The target is the sulfurtransferase TusD from Gammaproteobacteria.

Target sequence: MKLRYCLLVTGPAYGTQQASAAYQFALALLAAGHQLDSIFFYREGVLNGNQLSAPASDEFDLVRAWQRLAVDNQVALNVCVAAALRRGVIDGDEARNQGGEFANLQSGFALTGLGSLAEASLTCDRLVQF

Starting antibody Fv: VH: QVQLQESGPGLVKPSETLSLTCTVSGFSVIGNFLHWVRQAPGKGLEWLGVILDDILTYYNTPFTSRLTISVDTSKNQFSLKLSSVTAADTAVYYCARAFAKALDHWGQGTLVTVSS VL: EIVLTQSPDFQSVTPKEKVTITCRASQSVGEYLHWYQQKPDQSPKLLIKHASYLESGIPSRFSGSGSGTDFTLTINSLEAEDAATYYCQQTHSALRTFGQGTKLEIK

Backbone model:
């Protein structure tokens, strides 16, 4: 039976295995023929959307990998707005609200509220947390 | 084996708060969608609401001001509180788990009568 | 709110015959419609999920079909133990709703 998945990622892109485990899980569920509707980044997970983050030379470039996955599979990449702002991750709208012009949210990600996670959770078949 | 069991007072006075607990075994309340459903005597099923951890609660429209669903992870339980009850709240109350959005496991149900 | 209307409300049925129950949604629910059986004084039991997927442990005489707004539960060869009330439920909307129920009795 084909299922619709949503993932919740709470770990940062680099320095732990939480987000990389979520990425490998996403690849596996897609390879198994399931649908991945969205990934929600919460707490430290919002750092997966920071385009200024760089992997160590021997680390997988997970921020770019998320963007590629989303484009290839039409997956929404949703970043908790409150958690992002608290950690210095901003989009163009928030940059303008602060009087600046520069945003560091990686292309393909969107700032959203916890209401978006609630709606995705209730409309998908499975929610898996990392 | 997945099991859910409701517990709580079978009789509640009007205007008071109805309070029920669902004890879960065979799976964790953490990471699972947990629902309450009720059935007034001789009537159909009425969905009350759902909880997921500390992330999500969502209640059926007529209950949004009176209903609280919560989780106790240390006891592997979740609970329902319905305030300001009337005779219309007399029903069998079921707790249930959702998998792939369907309610695949249900408790046995507990009758709560609202009466003076 | 998505309203589910079941037909019939009540049916007296003969063992070994085919029984069909319908559920109509007030707007499309895709395939997110589930069927439950409730025997007297028992909890509901999931029969069919996602319109047509038989739940583990449910006899193969039960089947479901449909998508969008029109759904059917079929019992191919009714047995006496199938006397129960049947409910459809949609989970397309965050606000879950049930149909009003269809009661089957044995003649």
């Amino acid at each position: 039976m084909k299922l619709r998945y949503c993932l919740l990622v709470t770990g940062p892109a680099y320095g732990t295995q939480q987000a990389s485990a979520a990425y490998q899980f996403a690849l596996a569920l897609l390879a198994a023929g399931h649908q991945l509707d969205s990934i929600f980044f919460y707490r430290e997970g919002v750092l997966n959307g920071n385009q200024l983050s760089a992997p160590a030379s021997d680390e997988f470039d997970l921020v770019r990998a998320w963007q590629r996955l989303a484009v290839d599979n039409q997956v929404a990449l949703n970043v908790c707005v409150a958690a992002a702002l608290r950690r210095g991750v901003i989009d163009g709208d928030e940059a303008r609200n602060q009087g600046g012009e520069f945003a560091n949210l990686q292309s393909g990600f969107a700032l959203t509220g916890l209401g978006s996670l609630a709606e995705a959770s209730l409309t998908c078949d499975r929610l898996v947390q990392f | 084996q997945v099991q859910l069991q409701e517990s709580g007072p079978g009789l509640v006075k009007p205007s008071e708060t109805l309070s029920l607990t669902c004890t879960v075994s065979g799976f964790s309340v953490i990471g699972n969608f947990l629902h309450w459903v009720r059935q007034a005597p001789g009537k159909g099923l009425e969905w009350l609401g759902v909880i997921l951890d500390d992330i999500l609660t969502y209640y059926n429209t007529p209950f949004t001001s009176r209903l609280t669903i919560s989780v106790d992870t240390s006891k592997n339980q979740f609970s329902l509180k319905l305030s300001s009850v009337t005779a219309a709240d007399t029903a069998v109350y079921y707790c249930a788990r959702a998998f792939a959005k369907a309610l695949d496991h249900w408790g046995q149900g507990t009758l709560v009568t609202v009466s003076s | 709110e998505i309203v589910l209307t079941q037909s019939p409300d009540f049916q007296s049925v003969t063992p070994k015959e085919k029984v069909t129950i319908t559920c109509r949604a007030s707007q499309s629910v895709g395939e997110y419609l589930h069927w439950y059986q409730q025997k007297p004084d028992q909890s509901p039991k999931l029969l069919i999920k996602h319109a047509s997927y038989l739940e583990s442990g449910i006899p193969s005489r039960f089947s479901g079909s449909g998508s969008g707004t029109d759904f059917t539960l079929t019992i191919n060869s009714l047995e006496a133990e199938d006397a129960a009330t049947y409910y459809c439920q949609q989970t397309h909307s965050a606000l879950r709703t049930f149909g009003q129920g269809t009661k089957l009795e044995i003649k």

All structures and binding outcomes described here are computed predictions, and none has been measured.

The first variant combines heavy Y58V with light K49I (each chain is numbered sequentially) and ranks lower than the starting design, which remains the incumbent. Heavy Tyr58 in CDR-H2 rests against target Leu122, while light Lys49 in the framework only grazes target Met1. Valine may be too short to replace the ring, but the variant has no reliable pose and neither substitution is tested alone.

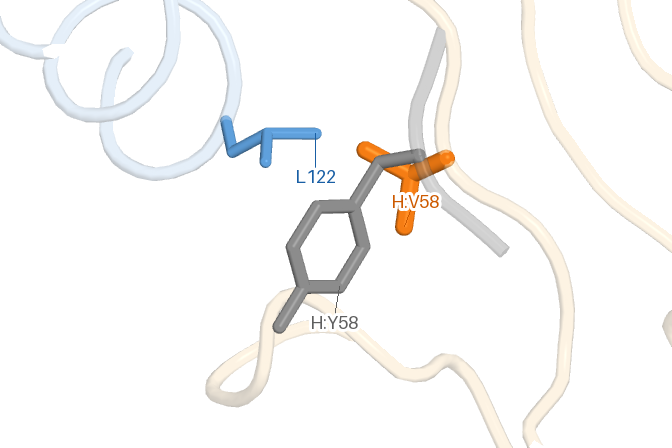
Heavy Y58V beside target Leu122, with the old side chain in gray, the new one in orange and the target in blue. Here and below, any dashes link polar atoms that lie close in one sampled model; the text follows the consensus of the predictions, so the two can differ.

Heavy A100G, in CDR-H3, is predicted to weaken binding greatly. The alanine makes only marginal contact with target Leu3 and Asp125, which hardly explains so large a drop. The variant cannot be placed with confidence, perhaps because glycine loosens a loop whose neighboring residues engage the target.

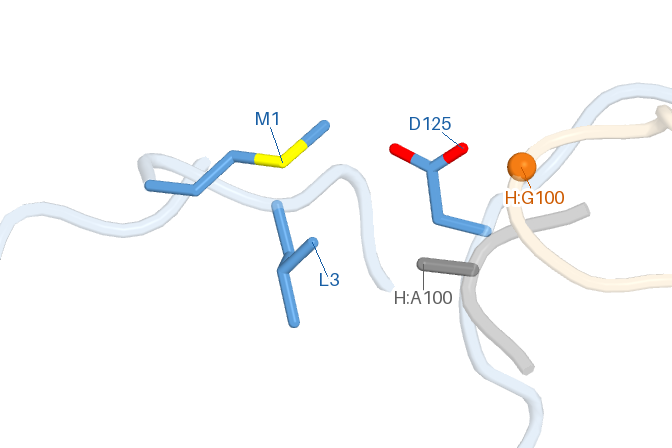
Heavy A100G with target Met1, Leu3 and Asp125.

Heavy A100L together with heavy K101Y is far inferior by the score. In the incumbent, heavy Lys101 in CDR-H3 hydrogen-bonds to the backbone of target Thr123 and lies against Thr123, Cys124 and Asp125. Tyrosine removes a positive charge beside that aspartate and may fit the target loop poorly. No dependable pose emerges, and the pair says little about the leucine on its own.

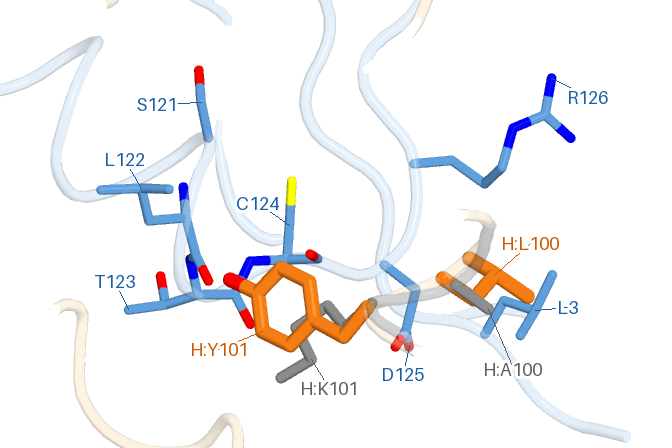
Heavy K101Y and A100L laid onto the incumbent's pose, with target Leu3 and Ser121 through Arg126.

Pairing heavy V50L in CDR-H2 with light Y53D in CDR-L2 is expected to reduce affinity sharply. Heavy Val50 just reaches target Leu122, and light Tyr53 covers target Met1. A short, charged aspartate is probably a poor partner for methionine, and leucine could crowd its site. With the binding mode unresolved, either might be responsible.

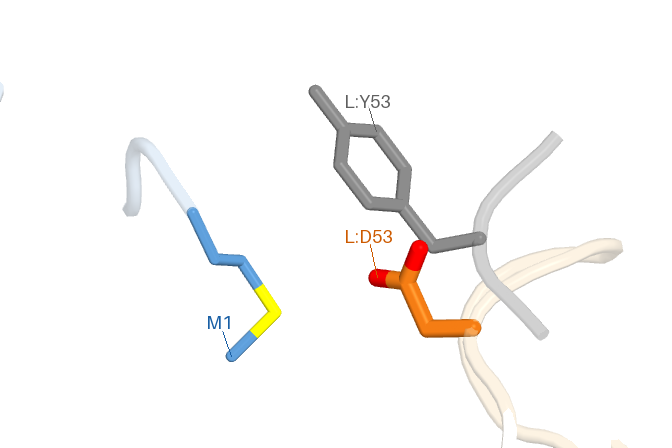
Light Y53D next to target Met1.

The variant carrying heavy L52V and light R96I is predicted to bind more weakly. Heavy Leu52 in CDR-H2 contacts target Leu127, while light Arg96 in CDR-L3 lies along target Leu122 and hydrogen-bonds to its backbone. The new contacts are uncertain, but valine has less reach and an isoleucine side chain cannot donate a hydrogen bond, so both may contribute.

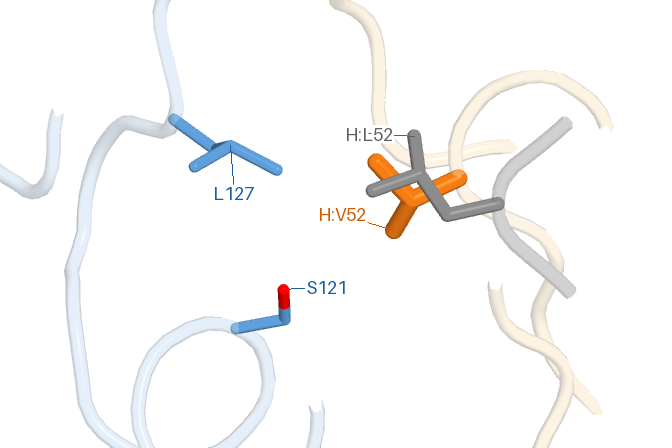
Heavy L52V with target Ser121 and Leu127.

With light K49W and light A94W, the design ranks far lower. Light Lys49 is at the fringe near target Met1, whereas light Ala94 in CDR-L3 sits directly against target Leu122. An indole may not fit where a methyl group already meets the target, although the variant yields no trustworthy pose and the two tryptophans cannot be judged separately.

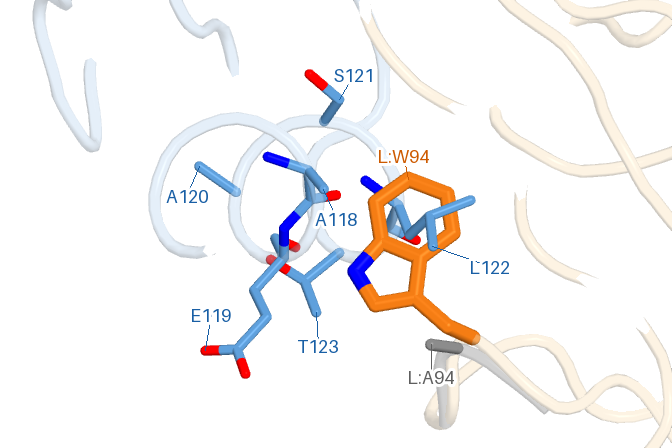
Light A94W superimposed on the incumbent's pose, with target Ala118 through Thr123.

Heavy L56F plus light R96E is inferior by the score. Heavy Leu56 in CDR-H2 nestles against target Ala118 and Leu122, a helical surface that may not accommodate a rigid ring. Glutamate, meanwhile, cannot donate the hydrogen bond that light Arg96 gives to the target Leu122 backbone. Both explanations are tentative, since the variant's placement is uncertain.

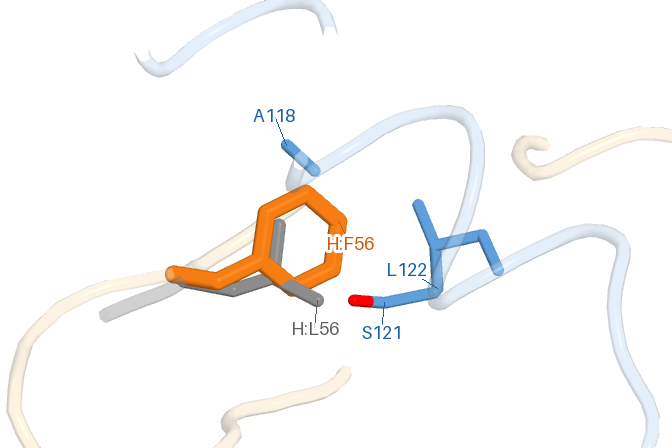
Heavy L56F laid onto the incumbent's pose, with target Ala118, Ser121 and Leu122.

The single substitution heavy F33L, in CDR-H1, is expected to reduce affinity. The phenylalanine presses against target Ser121 and Leu127, and no convincing pose is found with leucine. Because leucine is also nonpolar, the result suggests that the size or flat shape of the ring matters here.

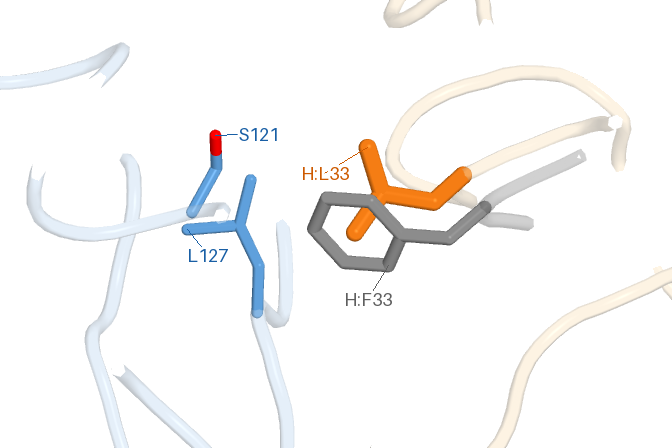
Heavy F33L facing target Ser121 and Leu127.

Combining heavy D54E with light R96L is predicted to weaken binding substantially. Heavy Asp54 in CDR-H2 forms a salt bridge with target Arg43, and glutamate keeps the charge but may carry it too far. Leucine gives up the hydrogen bond from light Arg96 to the target Leu122 backbone. The modelled complex is too uncertain to show which change matters more.

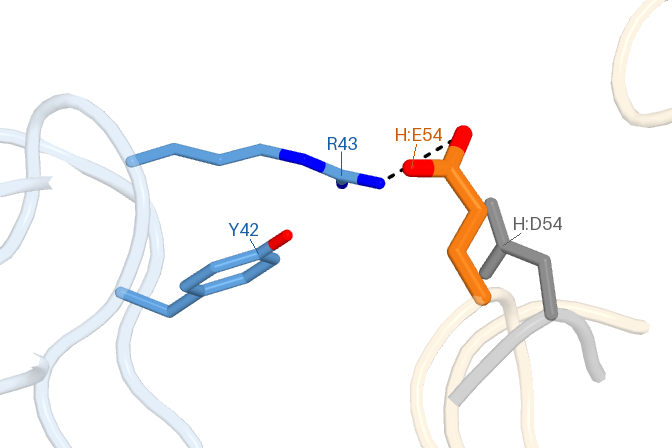
Heavy D54E near target Tyr42 and Arg43.

Heavy A100R ranks lower than the incumbent. The alanine brushes target Leu3 and Asp125, so an arginine could in principle find an acidic partner, but no reliable pose supports such a pairing. A long, charged side chain may be ill suited to a spot that also borders nonpolar Leu3 and positive Arg126 of the target.

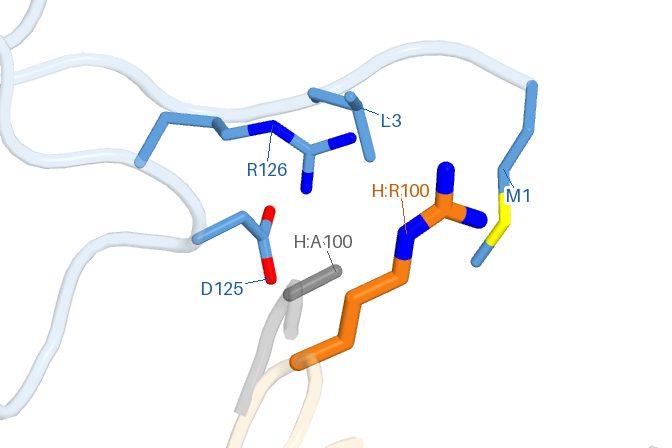
Heavy A100R among target Met1, Leu3, Asp125 and Arg126.

With heavy F33N, the Fv is predicted to bind more weakly. A small polar amide replaces the ring that meets target Ser121 and Leu127, and its own contacts cannot be assigned. Taken with the leucine result, this points to a preference for a broad aromatic surface at heavy position 33.

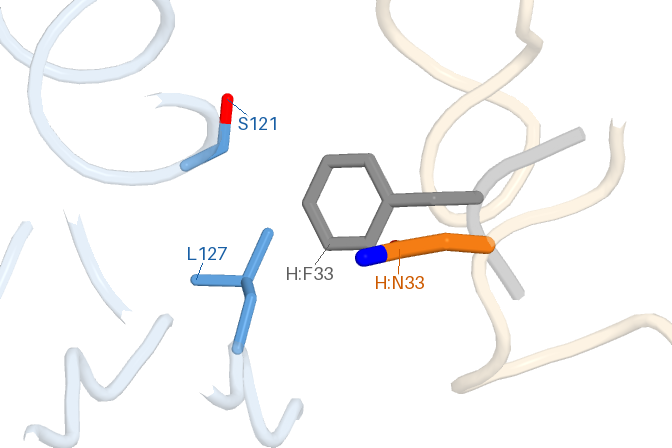
Heavy F33N with target Ser121 and Leu127.

Light Y53W is inferior by the score. The tyrosine lies against target Met1, and the tryptophan variant has no well-defined pose. Methionine generally pairs well with aromatic rings, so the contacts leave the result unexplained, though the larger ring may simply fit less well.

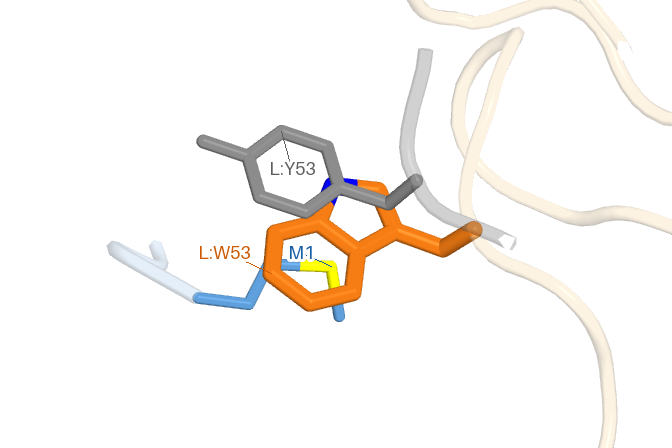
Light Y53W beside target Met1.

A large reduction in affinity is expected from heavy L56W. The leucine fits against target Ala118 and Leu122, and the tryptophan variant cannot be positioned reliably. Crowding against the helix is a plausible cause, consistent with the earlier pair that put phenylalanine here. The starting design is still the incumbent.

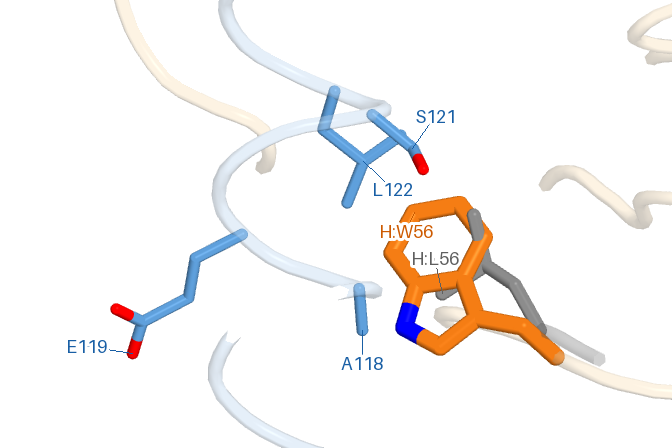
Heavy L56W overlaid on the incumbent's pose, with target Ala118, Glu119, Ser121 and Leu122.

Heavy K101R is predicted to strengthen binding greatly, and this variant becomes the incumbent. Like lysine, the arginine lies against target Thr123 and Cys124 and hydrogen-bonds to the Thr123 backbone. It adds a hydrogen bond to the backbone of target Cys124 and forms a salt bridge with target Asp125, where lysine only made packing contact. The broad guanidinium group probably suits this loop because it can engage backbone carbonyls and a carboxylate at once. The gain comes even though the like charge of target Arg4 remains close and heavy Ile55 loses contact with target Leu117.

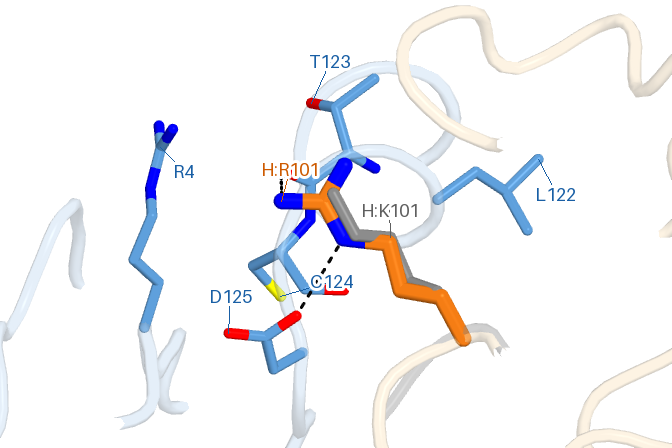
Heavy K101R with target Arg4 and Leu122 through Asp125.

Adding heavy L52W gives a variant that ranks higher, and it is carried forward with heavy Arg101. Where the leucine meets only target Leu127, the tryptophan spans Leu8, Leu127 and Gln129 on the target's strands. The indole likely covers this largely nonpolar patch more completely. Elsewhere, heavy Tyr58 gains contact with target Glu119, heavy Ile55 parts from target Leu8, heavy Leu56 parts from target Leu122, and light Tyr32 loses a hydrogen bond to target Arg4.

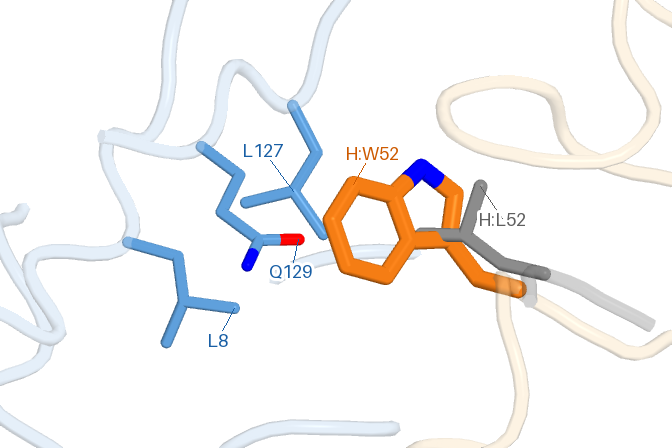
Heavy L52W against target Leu8, Leu127 and Gln129.

On that incumbent, heavy L56I with heavy A100L is expected to enhance affinity, and both substitutions are kept. The isoleucine touches target Leu117 and Ala118, just as heavy Leu56 does in this background. Heavy Leu100 settles against target Leu3 and Arg126, where alanine scarcely reached Leu3 and Asp125. Heavy Arg101 also gains packing against target Asp125, while heavy Tyr58 and light Ala94 lose theirs against target Glu119. Better filling of the space beside target Leu3 is a reasonable explanation, but neither substitution is isolated. The result also suggests that tyrosine was the liability in the earlier heavy A100L and K101Y pair, although the backgrounds differ.

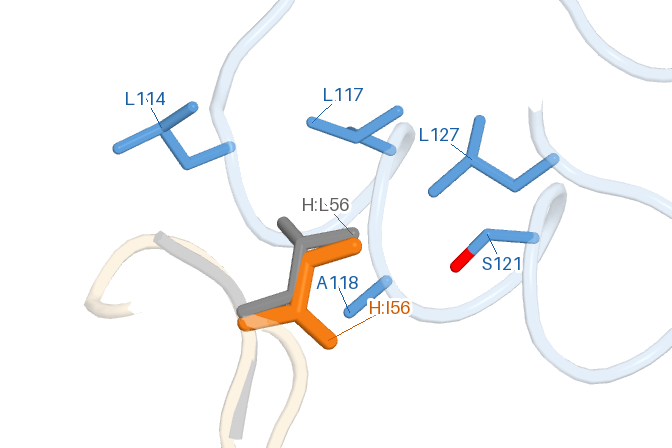
Heavy L56I with target Leu114, Leu117, Ala118, Ser121 and Leu127.

The best design overall carries heavy L52W, L56I, A100L and K101R with an unchanged light chain. It ranks far higher than the start, and its interface is predicted with confidence.

Final design: VH: QVQLQESGPGLVKPSETLSLTCTVSGFSVIGNFLHWVRQAPGKGLEWLGVIWDDIITYYNTPFTSRLTISVDTSKNQFSLKLSSVTAADTAVYYCARAFLRALDHWGQGTLVTVSS VL: EIVLTQSPDFQSVTPKEKVTITCRASQSVGEYLHWYQQKPDQSPKLLIKHASYLESGIPSRFSGSGSGTDFTLTINSLEAEDAATYYCQQTHSALRTFGQGTKLEIK

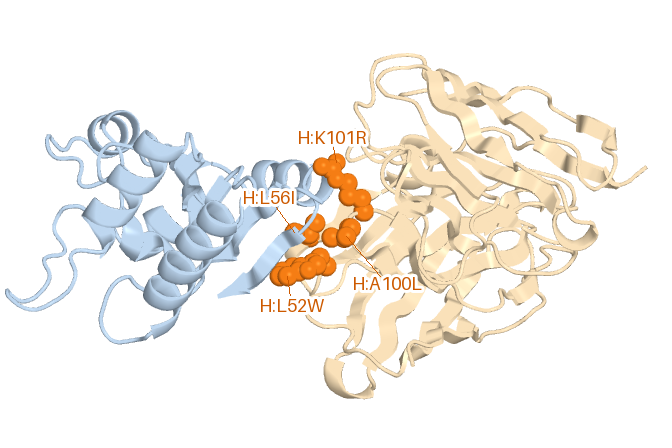
The whole final complex, with the target in pale blue, the binder in pale orange and the side chains that differ from the start as orange spheres.

Against TusD, the predictions favor well-fitted nonpolar side chains around a few polar anchors. The clearest preference is for arginine at heavy 101, which engages the backbone of target Thr123 and Cys124 and the charge of Asp125. Target Leu127 and its neighbors are best served by aromatics, with phenylalanine at heavy 33 and tryptophan at heavy 52. Medium aliphatic side chains are favored at heavy 56, against target Leu117 and Ala118, and at heavy 100, against target Leu3 and Arg126, though isoleucine and leucine there are supported only as a pair.

The favored design also surrounds target Leu122 with heavy Phe33, Val50 and Tyr58 and light Ala94 and Arg96, the last bonding to its backbone. Heavy Asp54 pairs with target Arg43, heavy Tyr58 hydrogen-bonds to target Glu119, heavy Ile55 meets target Tyr42, and light His50 and Tyr53 cover target Met1. Most of these binder positions are varied only in pairs or not at all, so their individual importance is less certain.

The predictions disfavor tryptophan at heavy 56 or light 53, glycine or arginine at heavy 100, and leucine or asparagine at heavy 33. Every pair that replaces light Arg96 also ranks lower. Added bulk appears useful where there is target surface left to cover, as beside Leu8 and Leu3, and costly where the binder already sits close to the target helix bearing Ala118 and Leu122.